Biochemist: The target is a bacterial DSBA-like thioredoxin domain-containing protein: MIMKRSLTVYFDYTCPYCYRGIMNLIEMLPDFPELSVSWISCEAHPYPETPFMHSDLASQAMLITAELGGDLIAFHQKIFHAHFIEHQRIDAPSILADIAAGCGADRDKVMAALEKGQYRQAVLDNNTLVWGTLKFEAVPCYQSKSRLLASREDVMISRNQLKDFLDQAAKG

The starting minibinder is: MDLERLAGGIPDGISPEEIEKAREAARIILESGELDDPEALRLAREVLAAEPGSEEHWYLVHALIDRLMDIIEAAE

Computed backbone of the complex, before any changes:
Amino acid sequence: MIMKRSLTVYFDYTCPYCYRGIMNLIEMLPDFPELSVSWISCEAHPYPETPFMHSDLASQAMLITAELGGDLIAFHQKIFHAHFIEHQRIDAPSILADIAAGCGADRDKVMAALEKGQYRQAVLDNNTLVWGTLKFEAVPCYQSKSRLLASREDVMISRNQLKDFLDQAAKG
Amino acid sequence: MDLERLAGGIPDGISPEEIEKAREAARIILESGELDDPEALRLAREVLAAEPGSEEHWYLVHALIDRLMDIIEAAE
């Protein structure tokens, strides 16, 4: 059995740097089979910012998709593509349910869970964790044990910086 | 021009300050003469032509960030 080492990714679905960082991560992950990824989605632009920046429902749909046994990697790819390439409203429950269904989740169950706000508090808790407890300046942030690769104002994380971080995280 | 610093300085929000920072980055790209990438130049012009704070402006800023990152990472 391969000994798994944790990698935590903190991100927002409407953040362009998260889009690039996570697409790079997904591409590289097959080279790091010892890493187990925890995905923590949060809102960098919550109310009262404009609704097209709101990612709380997309974050809830991620958690619902995982609960229903859907493919989370496919979900990340489809949500980011919908938002950044197709300009679909990822704050719309029907769009989210269609994407989740394409990832193997039962569409009606996704819609029902979104309408109930089943994971609303979990997303609010993630917001508190990222911005309140950890006090990150920006997302994405990548964490493995005591190692942290964090976005900052005016400093973006390149593909090579991410690869170097993954190399170190895989060694422990 | 330090392209990595320029690209990293483009914020993803829509406050008046963030909008102006993105527009200033577009102006720097066009005025510096140091970046000769036709797609980046086109996107920078489109950012400045778009209504500040609109969804169109925001998507154009994202497309510009995406193109700048492609250029940076291709050189790595």

Structural biologist: All structures and binding effects discussed here are computed, not measured.

Biochemist: What does Asp12Trp/Asp66Gln do to the binder?

Structural biologist: It is expected to enhance affinity, and this candidate becomes the template. Asp12, in a binder loop, touches the target's Pro16 and hydrogen-bonds to His45. Tryptophan spreads across the target's Thr14 to Tyr17, Ala44, His45 and Met53, probably burying more surface. In helix 4, Gln66 trades a salt bridge with the target's Arg20 for a hydrogen bond to the Pro16 backbone and contact with Tyr19. Either substitution could be responsible.

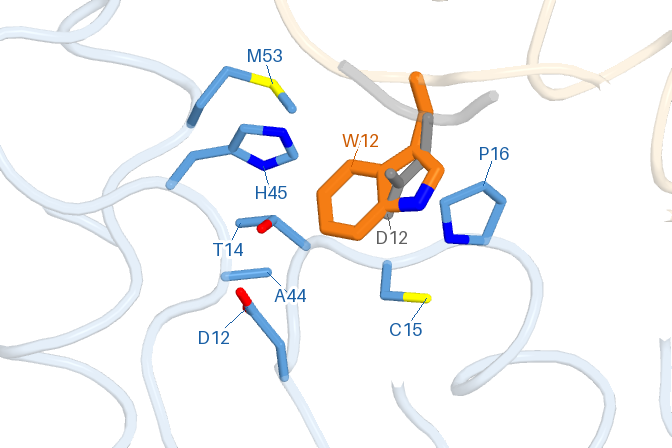
Asp12Trp near the target's Cys15, Pro16 and His45, with the old side chain gray, the new one orange and target residues blue. Dashes in these pictures mark polar contacts in a single prediction; the text counts only contacts that most of the models share.

Biochemist: How about Leu41Arg/His62Asp?

Structural biologist: Predicted affinity rises, making this the new template. Position 41, in helix 3, has no lasting target contact with either residue, and Asp62 in helix 4 meets the target's Phe84 as histidine does. Local contacts don't explain the gain, though elsewhere the binder's Arg5 picks up a salt bridge with the target's Asp154.

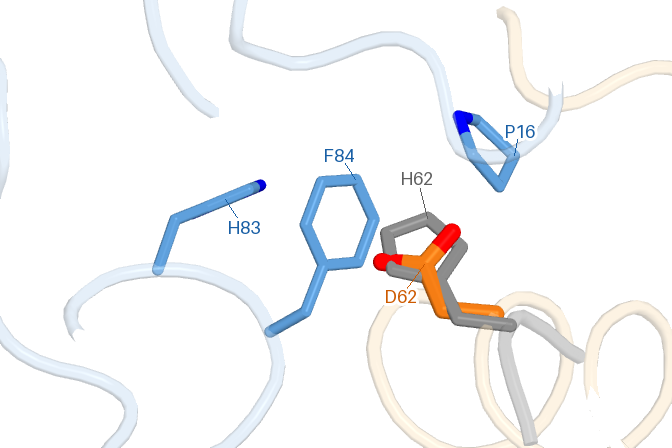
His62Asp with the target's Pro16, His83 and Phe84.

Biochemist: And Gly9Asn/Glu18Asn?

Structural biologist: That candidate ranks worse, so the template stays. At the end of helix 1, Asn9 rests against the target's Asp154, which glycine only grazes. Position 18, in helix 2, brushes the target's His45 either way. The contacts offer no clear cause.

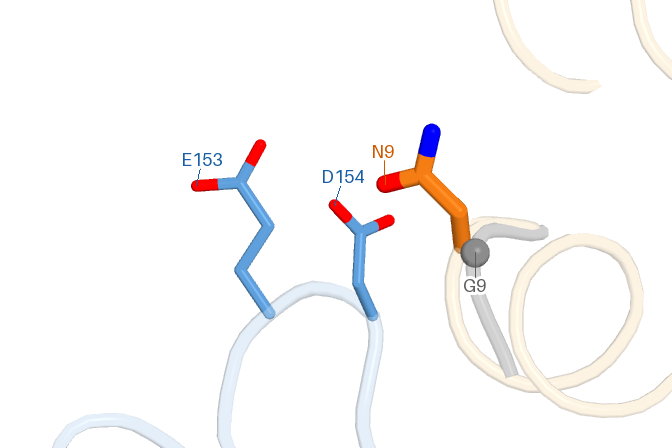
Gly9Asn beside the target's Glu153 and Asp154.

Biochemist: What happens with Glu73Arg?

Structural biologist: It is expected to reduce affinity and is dropped. Glu73, in helix 4, forms a salt bridge with the target's Arg20 and hydrogen bonds to Asn24 and the Arg159 backbone. Arginine gives these up for a salt bridge with the target's Glu27, and puts positive charge near Arg159. A site flanked by arginines seems to prefer an acid.

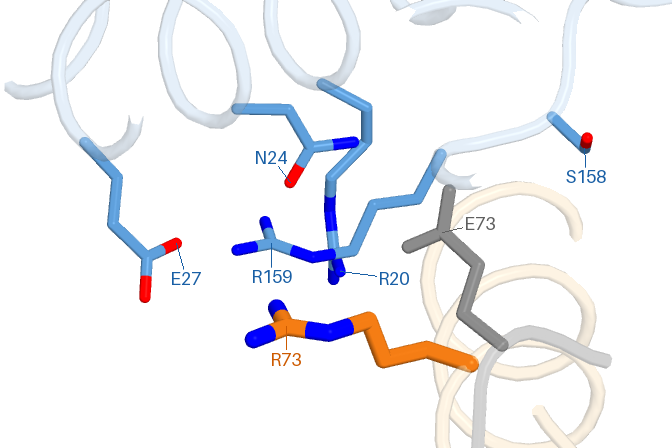
Glu73Arg among the target's Arg20, Asn24, Glu27 and Arg159.

Biochemist: What about Glu73Trp?

Structural biologist: Predicted affinity falls, so glutamate stays. The ring lies against the target's Arg20 and Asn24, but the salt bridge and hydrogen bonds are gone. Bulk apparently can't replace them.

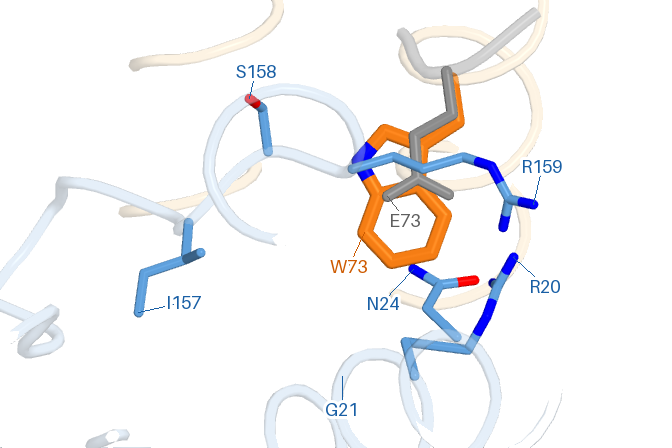
Glu73Trp with the target's Arg20, Asn24 and Arg159.

Biochemist: How does Ile10Tyr/Trp12Val fare?

Structural biologist: It ranks far worse and is set aside. Tyr10, in the loop, keeps isoleucine's backbone hydrogen bond to the target's Tyr17. Val12 reaches only Tyr17, leaving the rest of the tryptophan's patch uncovered. That plausibly costs a lot, but the tyrosine may contribute too.

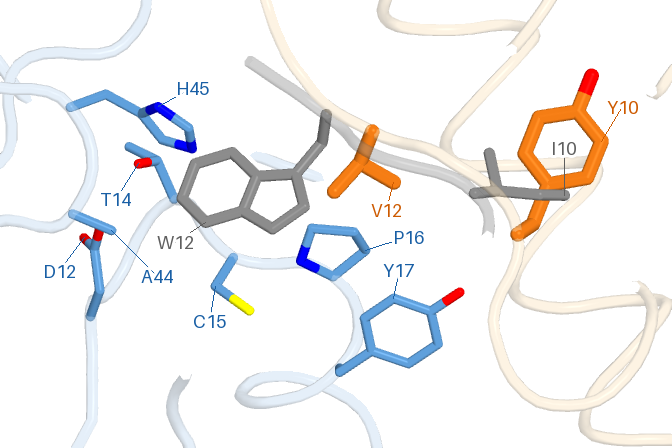
Ile10Tyr/Trp12Val near the target's Cys15, Pro16, Tyr17 and His45.

Biochemist: And Ile10Pro/Ala49Glu?

Structural biologist: The pair is expected to hurt, leaving the template unchanged. Pro10 retains the backbone bond to the target's Tyr17, and position 49, in helix 3, stays clear of the target with either residue. The binder's Met69 loses touch with Tyr17, so proline might alter how the binder sits, but the cause is uncertain.

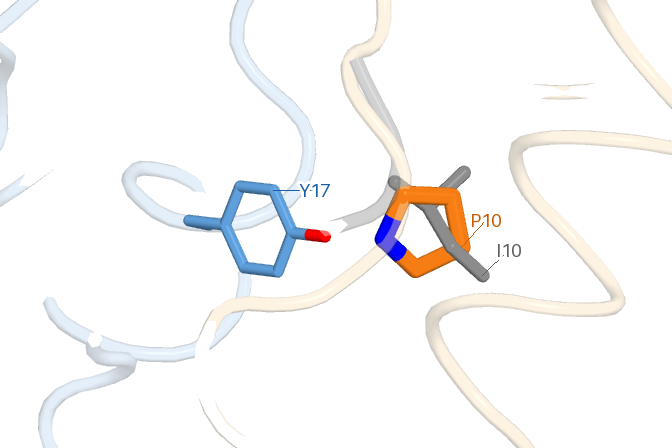
Ile10Pro next to the target's Tyr17.

Biochemist: What does Met69Arg do?

Structural biologist: Predicted affinity falls sharply, and methionine is retained. From helix 4, Met69 nestles among the target's Tyr17, Arg20 and Met156. Arginine keeps the latter two but loses Tyr17, while the binder's Ile72 parts from Met156. A positive charge probably fits poorly in a largely nonpolar spot beside Arg20.

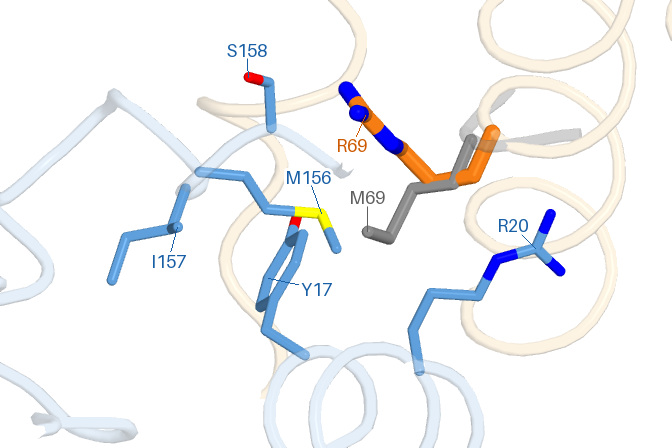
Met69Arg among the target's Tyr17, Arg20 and Met156.

Biochemist: How about Glu55Phe/Tyr59Leu?

Structural biologist: This candidate ranks worse and isn't kept. Both positions are in helix 4. Phe55 holds glutamate's contact with the target's Phe52 and adds Arg89. Tyr59 spans the target's Phe52 and His87, whereas leucine reaches only His87. Losing that ring may matter, though the effects can't be separated.

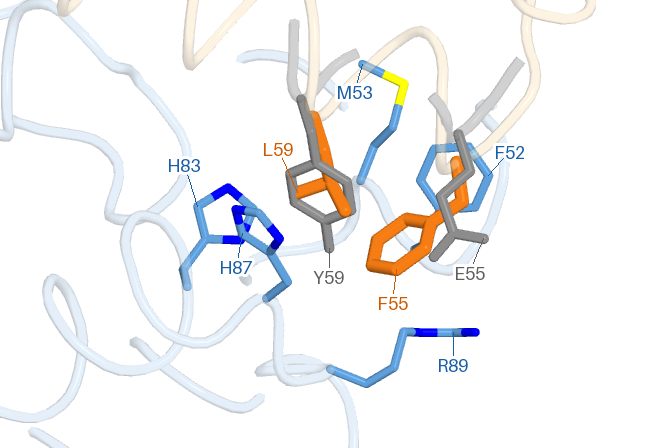
Glu55Phe/Tyr59Leu with the target's Phe52, His87 and Arg89.

Biochemist: What comes of Glu4Met/Asp70Thr?

Structural biologist: Predicted affinity is about the same, so the template stands. Met4, in helix 1, settles against the target's Met156, which glutamate only skims, but the binder's Ile72 loses that contact. In helix 4, Thr70 replaces the salt bridge to the target's Arg20 with a hydrogen bond. Either the changes are minor or they offset each other.

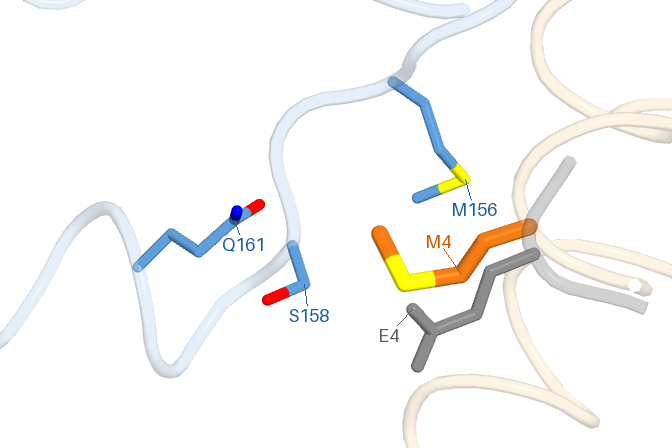
Glu4Met near the target's Met156, Ser158 and Gln161.

Biochemist: And Tyr59Phe/Glu76Leu?

Structural biologist: It is expected to reduce affinity greatly and is discarded. Phe59 keeps the target's His87 but exchanges Phe52 for His83. Glu76, the binder's last residue, hydrogen-bonds to the target's Ser158 and the Asn160 backbone. A leucine side chain can't make such bonds and hardly reaches Asn160. Both changes could contribute.

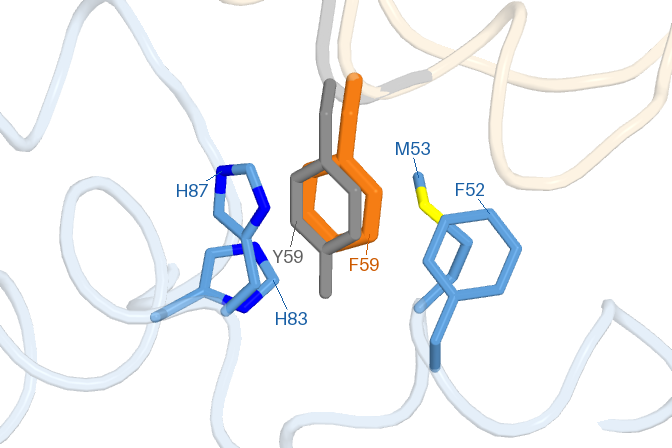
Tyr59Phe with the target's Phe52, His83 and His87.

Biochemist: What about Ile10Leu/Asp70Glu?

Structural biologist: It ranks about level with the template, which stays. Leu10 preserves the backbone bond to the target's Tyr17, and Glu70 preserves the salt bridge with Arg20. Similar chemistry seems to do a similar job.

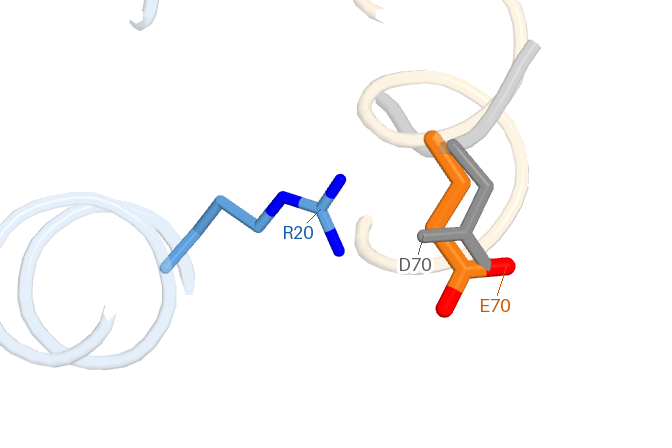
Asp70Glu beside the target's Arg20.

Biochemist: How does Ile10Tyr/Asp70Ser compare?

Structural biologist: Predicted affinity falls steeply, so neither is adopted. Tyr10 has no stable target contact, losing the bond to the target's Tyr17, and Ser70 only grazes Arg20. Threonine at 70 appears tolerated without a salt bridge, while both candidates with Tyr10 rank far worse. That casts suspicion on tyrosine, although it never appears alone.

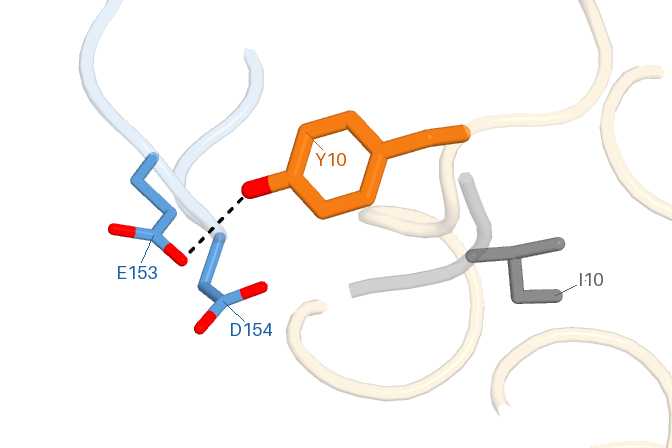
Ile10Tyr near the target's Glu153 and Asp154, with the old binder overlaid on the new pose.

Biochemist: What happens with Glu73Ser?

Structural biologist: It is expected to hurt, and Glu73 remains. Serine scarcely reaches the target's Arg20 and loses Asn24 and Arg159. With arginine, tryptophan and serine all ranking worse, the site likely needs glutamate's charge and reach.

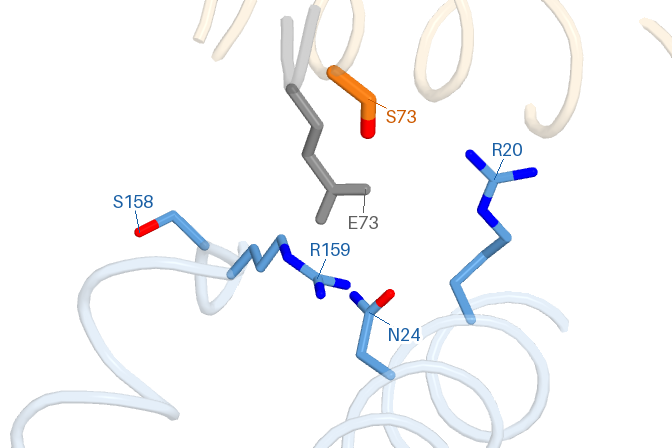
Glu73Ser with the target's Arg20, Asn24 and Arg159.

Biochemist: And Ile14Ser?

Structural biologist: That is expected to help, and it joins the template. Ile14, in the binder's loop, leans on the target's Thr50 and Pro51. Serine gives up Pro51 but hydrogen-bonds to the target's Glu49, through both backbone and side chain, and to the Thr50 backbone. A small hydroxyl group seems to suit this polar loop. Elsewhere, the binder's Glu55 regains a salt bridge with the target's Arg89 that is present in the starting design.

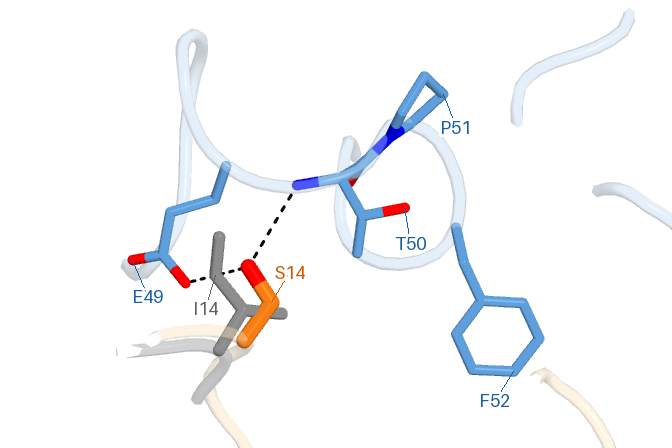
Ile14Ser against the target's Glu49, Thr50 and Pro51.

Biochemist: What does Glu4Asp/Glu55Lys do?

Structural biologist: Predicted affinity hardly moves, and the template is unchanged. Asp4, like glutamate, only brushes the target's Asp154 and Met156. Lys55 loses contact with the target's Phe52 and turns the Arg89 salt bridge into a meeting of like charges. The contacts don't explain this tolerance; perhaps that bridge contributes little.

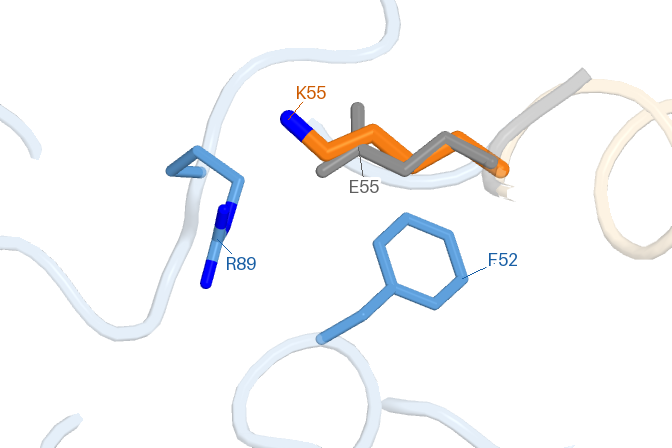
Glu55Lys near the target's Phe52 and Arg89.

Biochemist: Which design comes out best overall?

Structural biologist: The one carrying Asp12Trp/Ile14Ser/Leu41Arg/His62Asp/Asp66Gln. It ranks far better than the start, and its interface is predicted with confidence. Its sequence is: MDLERLAGGIPWGSSPEEIEKAREAARIILESGELDDPEARRLAREVLAAEPGSEEHWYLVDALIQRLMDIIEAAE

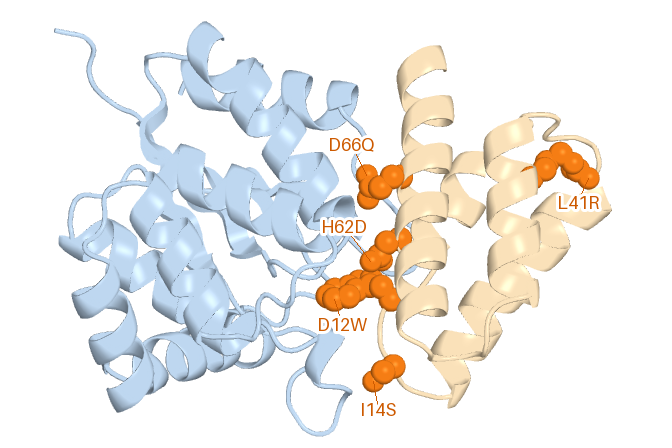
The whole final complex, with the target pale blue, the binder pale orange and side chains that differ from the start as orange spheres.

Biochemist: So what does this target want from a binder?

Structural biologist: In the binder's loop, the predictions favor a large aromatic at 12 covering the patch around the target's Cys15 and Pro16, and a small hydrogen-bonding residue at 14 facing Glu49 and Thr50. Isoleucine or leucine suits position 10, whose backbone bonds to the target's Tyr17.

Along helix 4, they most clearly favor nonpolar Met69 between the target's Tyr17 and Met156, and acidic Glu73 between its Arg20 and Arg159. Evidence from paired substitutions also supports keeping the binder's Tyr59 against the target's Phe52 and His87, and the binder's Glu76 bonded to the target's Ser158 and Asn160. Asp62 and Gln66 belong to the best design, but their separate contributions are unknown.

Binder positions 4, 55 and 70 tolerate some variation. The predictions argue against arginine at 69 and against replacing Glu73, and more tentatively against shrinking Trp12 or placing tyrosine or proline at 10.